# Tuning an antibody Fv against an EthD family reductase

The target is an EthD family reductase from Hyphomicrobiales, possibly a single domain of it: MIRRVSFIRRKDGITRDEFEAIWTGEHAAIVRQVPGIRGIRFSMIDHLAPADIGWDGVGETWFDTIADADRAFATEPFASRLAVNRPQFIGHAHSCYIVERDPVPPSALANLEEKK

The starting Fv, with heavy chain (HC) and light chain (LC): VH: EVQLVESGGGLVQPGGSLRLSCAASGFPFKYFTMHWVRQAPGKGLEWVASISTNGGSTSYADSVKGRFTISADTSKNTAYLQMNSLRAEDTAVYYCARSLYGDYFDSSNTNYFPYWGQGTLVTVSS VL: DIQMTQSPSSLSASVGDRVTITCRASQSIYNNLAWYQQKPGKAPKLLIYSADILQSGVPSRFSGSRSGTDFTLTISSLQPEDFATYYCQQGYSSGGIYTFGQGTKVEIK

The site spans a largely helical stretch from A67 to P87, plus strand residues R4 and A93 to S95. Binder residues carry HC or LC, all others belong to the target, and numbering is sequential along each chain. Every structure and binding effect here is computed, not measured. The working design is the best so far, and each step builds on it.

## The HC loops at the strand and helices

We begin with D to F at HC position 106 and S to F at 107. The old residues hydrogen-bond to the backbones of S95 and A93, respectively. The variant is predicted to perform on par with the starting design, which we keep. Both bonds go, but HC F107 rests on H94 and HC Y104 reaches R86, perhaps compensating.

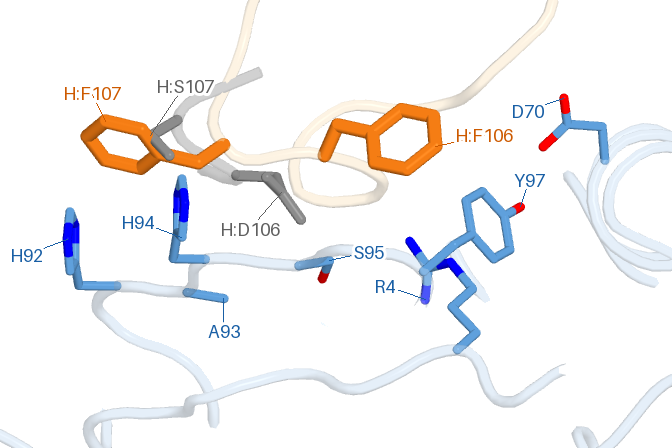
HC D106F and S107F near R4 and A93 to S95, with old side chains gray, new ones orange and target residues blue. Here and below, any dashes link polar atoms that lie close in one sampled model; the text follows the consensus of the predictions, so the two can differ.

Next come Y to F at HC position 31, which lies on A83, V84 and P87, and Y to N at 104, which has no stable partner. This binder is predicted to outbind the working design and replaces it. HC F31 covers the same nonpolar patch, HC N104 meets R86, and LC N31 gains a hydrogen bond to D70. Either mutation could be responsible.

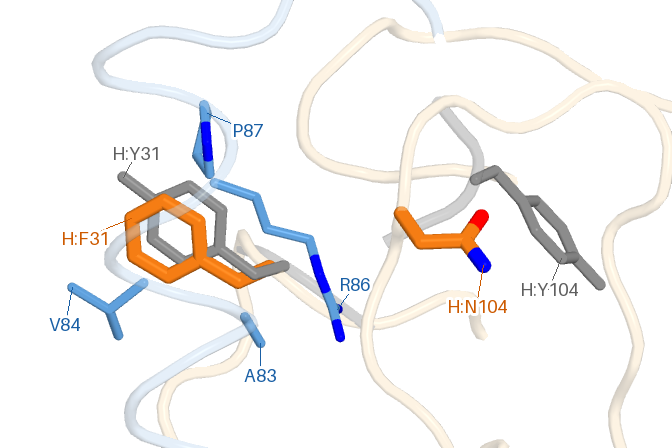
HC Y31F and Y104N with A83, V84, R86 and P87.

Now take D to N at HC position 106 and S to I at 108. The aspartate contacts A93 and H94 and hydrogen-bonds to S95, while the serine only brushes the strand. Predicted binding is about the same, so the working design stays. The S95 bonds disappear and HC I108 finds no partner, suggesting those bonds contribute little here.

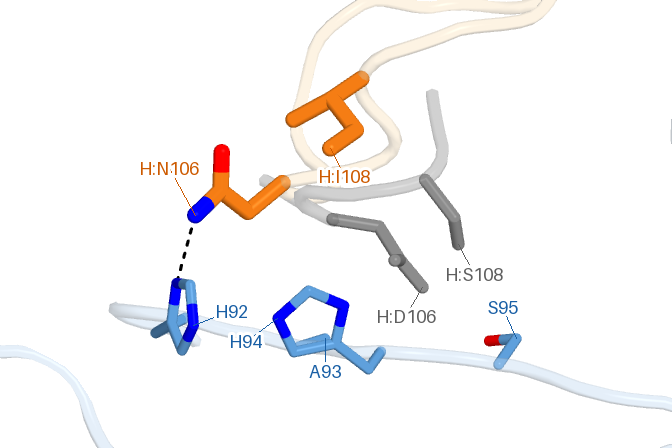
HC D106N and S108I beside H92 to S95.

## The LC flank and CDR-H1

In the framework we change Y to F at LC position 49, which sits against A74. The variant performs better in the prediction and is carried forward. The ring now lies on D70, and HC N104 gains a backbone hydrogen bond to R86. Losing the hydroxyl may let the Fv settle more comfortably.

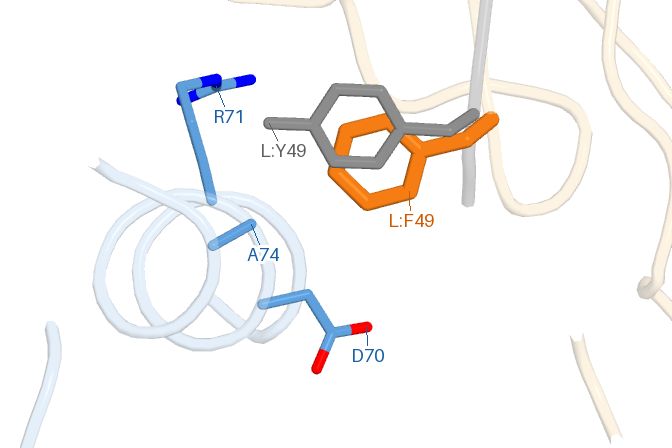
LC Y49F with D70, R71 and A74.

The next step pairs F to L at HC position 31, on the A83, V84 and P87 patch, with L to V at LC position 54, whose backbone bonds to R71. This binder is predicted to underperform the working design badly. No reliable pose emerges, so the contacts cannot say why.

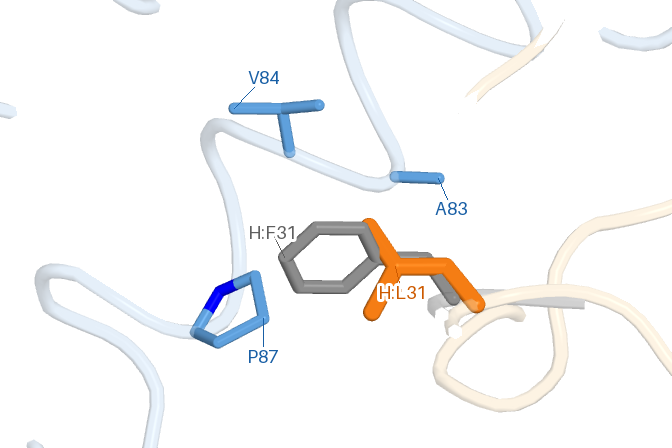
HC F31L with A83, V84 and P87.

Then come P to G at HC position 28, which contacts S80 and V84, and F to K at 31, on the neighboring patch. Predicted binding is far worse, again without a trustworthy pose. Glycine may loosen the loop, and lysine probably suits this nonpolar surface poorly.

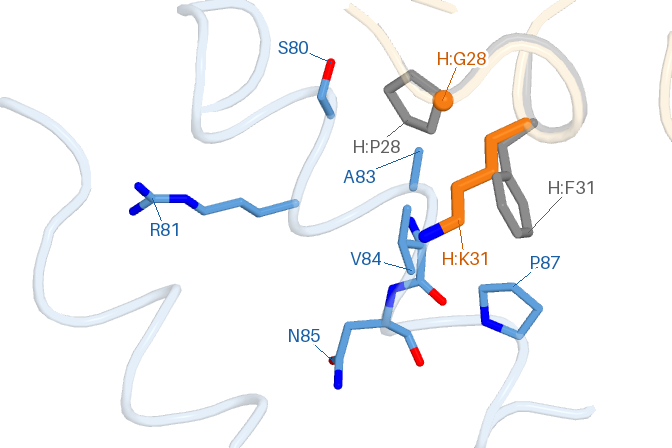
HC P28G and F31K, laid onto the earlier pose, near S80, A83, V84 and P87.

## CDR-H3 and its surroundings

We try F to G at HC position 105 with L to Q at LC position 54. The ring nestles against R4, F73 and R86, and the leucine's backbone bonds to R71. The variant is expected to perform far worse. The R71 bond survives, but HC G105 makes only a backbone bond to A93, making the missing ring the likelier cause.

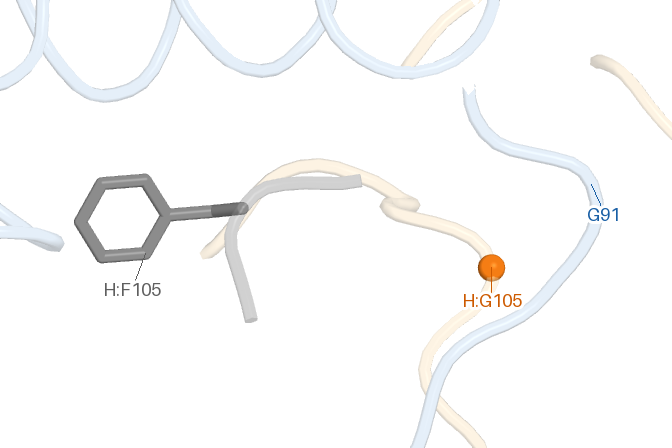
HC F105G near G91, with the old binder laid onto the new pose.

Another step changes F to D at HC position 105 and I to Q at LC position 53, which leans on A67 and D70. The binder falls far short of the working design in the prediction, and its placement is uncertain. Both mutations put polar groups where nonpolar ones were packed, which may explain it.

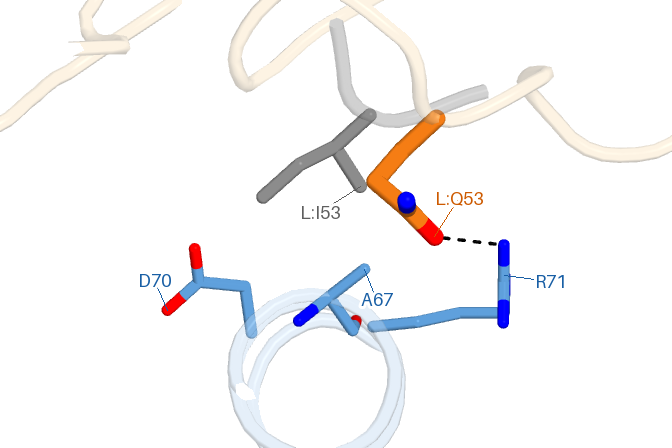
LC I53Q with A67, D70 and R71.

F to I at HC position 105 alters the contact with R4, F73 and R86 on its own. Predicted binding is much worse. Isoleucine reaches R86 and I90 but loses R4 and F73. Hydrophobicity alone seems insufficient: a flat ring probably fits better against an aromatic residue and arginines.

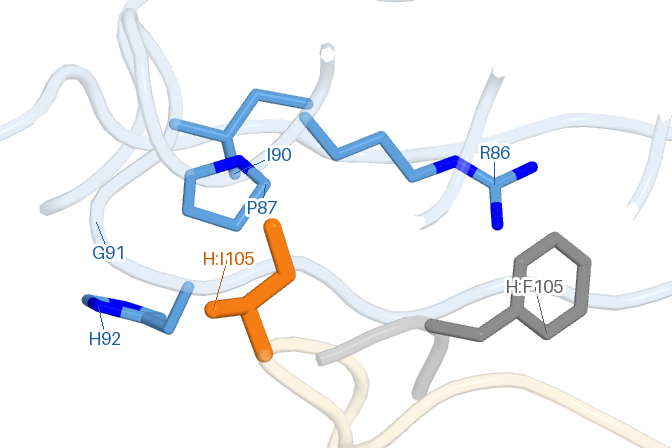
HC F105I near R86, P87 and I90, with the old binder laid onto the new pose.

Next are P to S at HC position 28, over S80 and V84, and I to V at LC position 53, over A67 and D70. The modelled variant performs far worse. Serine only skims its partners and valine keeps just A67, so thinner packing at either site could be responsible.

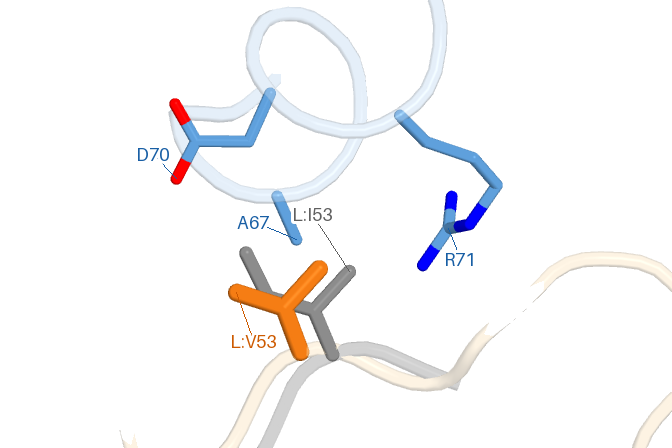
LC I53V with A67, D70 and R71.

We then make Y to S at HC position 115, which only grazes E76. This binder is predicted to underperform by a wide margin. Serine has no lasting contact, HC V2 leaves E76, and HC N104 loses its backbone bond to R86. The tyrosine may brace the base of the loop.

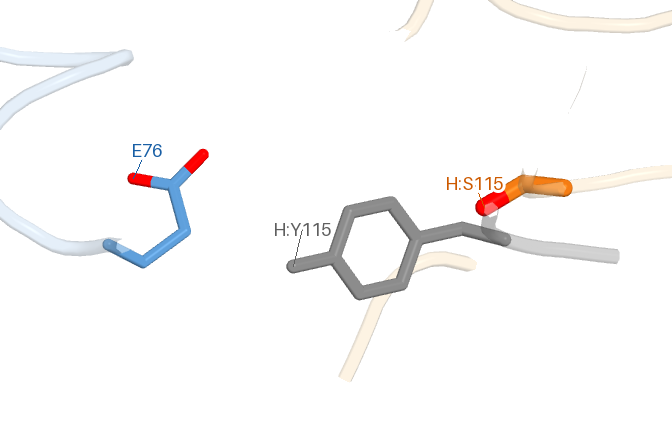
HC Y115S beside E76.

Now comes Y to R at HC position 101 with S to T at 107. The tyrosine bonds to the D70 backbone and covers F73 and A74, while the serine brushes A93 and H94. Computed binding is far worse. HC T107 loses contact, and HC R101 keeps the packing but drops the bond and approaches R4 and R86, where repulsion is likely.

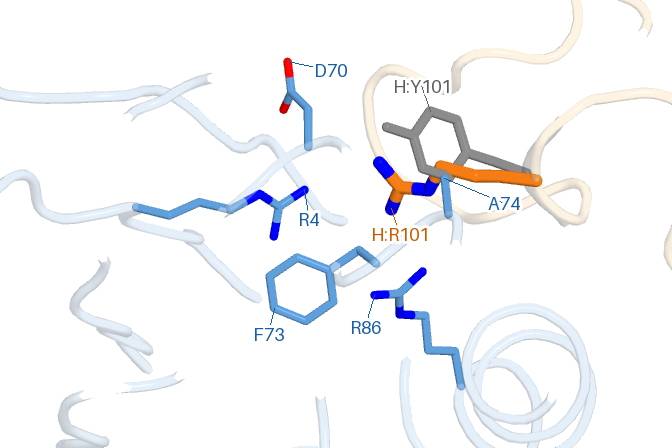
HC Y101R with R4, D70, F73, A74 and R86.

The following step makes G to P at HC position 102, in slight contact with A83, and N to Y at LC position 32, which has no regular partner. The variant is predicted to perform better and becomes the working design. HC P102 sits on A79 and A83, and HC N104 hydrogen-bonds to R86 and the A83 backbone. Proline plausibly fills space and stiffens the loop, though LC Y32, still without a partner, might help indirectly.

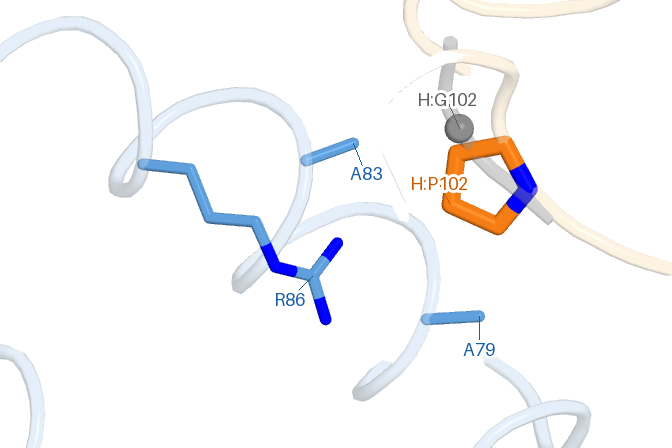
HC G102P with A79, A83 and R86.

Next we combine F to A at HC position 32, now only grazing E76 and S80, with Y to L at 101, on D70, F73 and A74. The binder is expected to underperform severely. HC A32 loses contact and HC L101 retains only A74. The pose shifts, pulling HC F31 off A83 and V84, and a new salt bridge from HC D103 to R86 apparently cannot compensate.

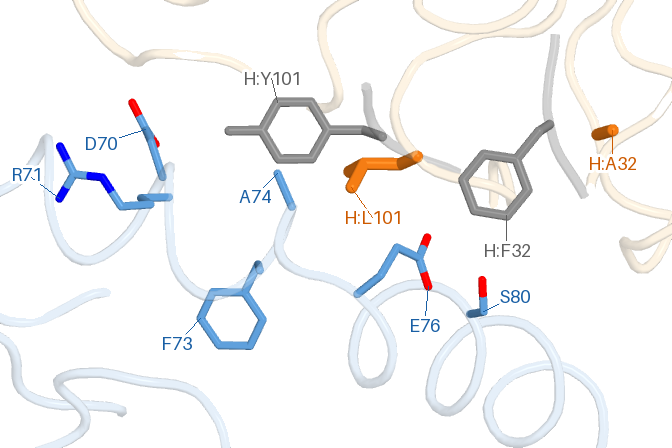
HC F32A and Y101L near D70, F73, A74, E76 and S80.

Then come D to Y at HC position 106, which engages R4, H94 and S95, and I to F at LC position 53, on A67, D70 and R71. Predicted binding is much worse. HC Y106 merely brushes R4, while LC F53 and HC Y101 both lose D70. Since a ring was tolerated at HC 106 earlier, crowding at LC 53 is a reasonable suspect.

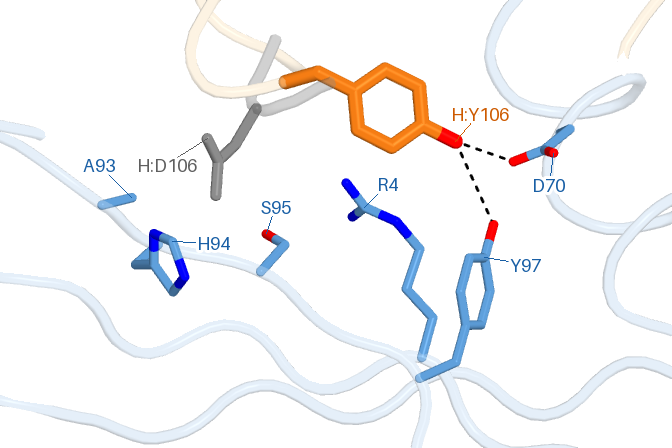
HC D106Y near R4, H94 and S95.

## CDR-L2 and CDR-H1

We change S to G at LC position 50, which has no stable contact, and I to V at 53, on A67, D70 and R71. The variant performs better in the prediction and is adopted. Valine keeps all these partners and glycine adds none, so the contacts leave the gain unexplained. Valine's earlier poor showing may reflect the accompanying HC S28 or the different background.

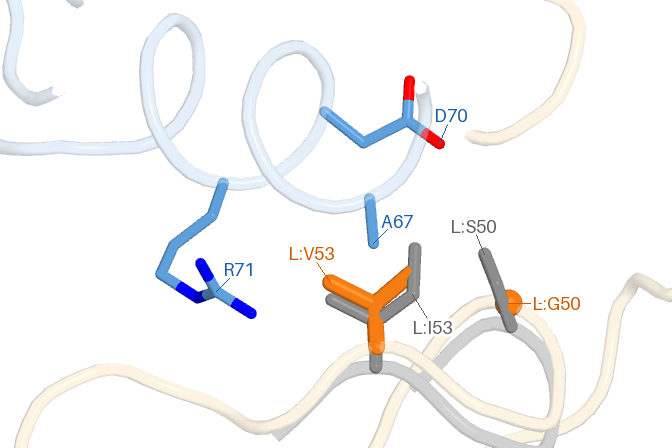
LC S50G and I53V with A67, D70 and R71.

Finally we make F to M at HC position 31, over A83, V84 and P87. The binder is predicted to underperform the working design, which stands. Methionine holds only A83, suggesting that a flexible chain covers this patch less well than a ring.

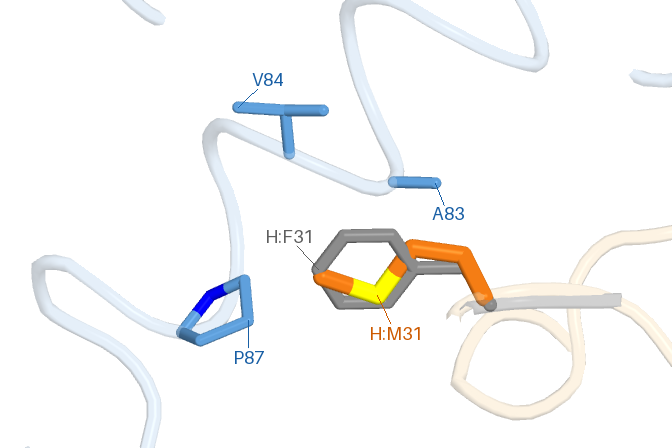
HC F31M with A83, V84 and P87.

## What the target wants

The best design carries HC F31, P102 and N104 with LC Y32, F49, G50 and V53. It has a confidently modelled interface and is predicted to bind far better than the start: VH: EVQLVESGGGLVQPGGSLRLSCAASGFPFKFFTMHWVRQAPGKGLEWVASISTNGGSTSYADSVKGRFTISADTSKNTAYLQMNSLRAEDTAVYYCARSLYPDNFDSSNTNYFPYWGQGTLVTVSS VL: DIQMTQSPSSLSASVGDRVTITCRASQSIYNYLAWYQQKPGKAPKLLIFGADVLQSGVPSRFSGSRSGTDFTLTISSLQPEDFATYYCQQGYSSGGIYTFGQGTKVEIK

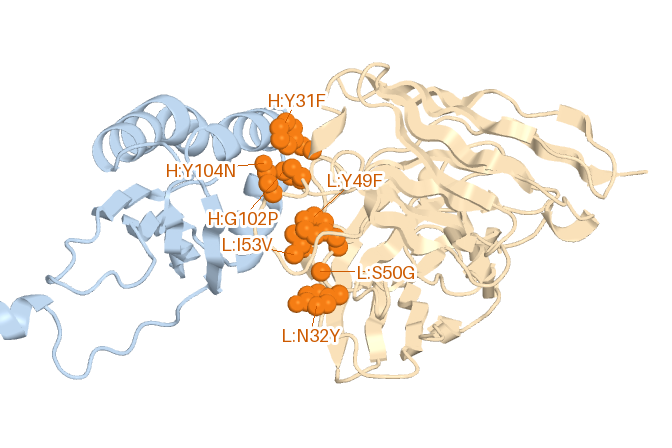
The final complex, target pale blue and binder pale orange, with side chains that differ from the start as orange spheres.

The predictions favor aromatic rings at HC 31 over A83, V84 and P87, at HC 105 against R4, F73 and R86, and at HC 115 beside E76. From paired mutations, they also lean toward prolines at HC 28 and 102 on the helix, and tyrosine at HC 101 to cover F73 and bond to D70. On the LC side they favor phenylalanine at 49 and a compact aliphatic residue at 53, against D70 and R71.

Polar anchors complete the modelled interface: HC R98 with E76, HC N104 with R86, and the seemingly more replaceable HC D106 with S95. The predictions argue against swapping the key rings for smaller or flexible side chains and, more tentatively, against charge on the nonpolar patch, added bulk at LC 53, or positive charge near R4 and R86.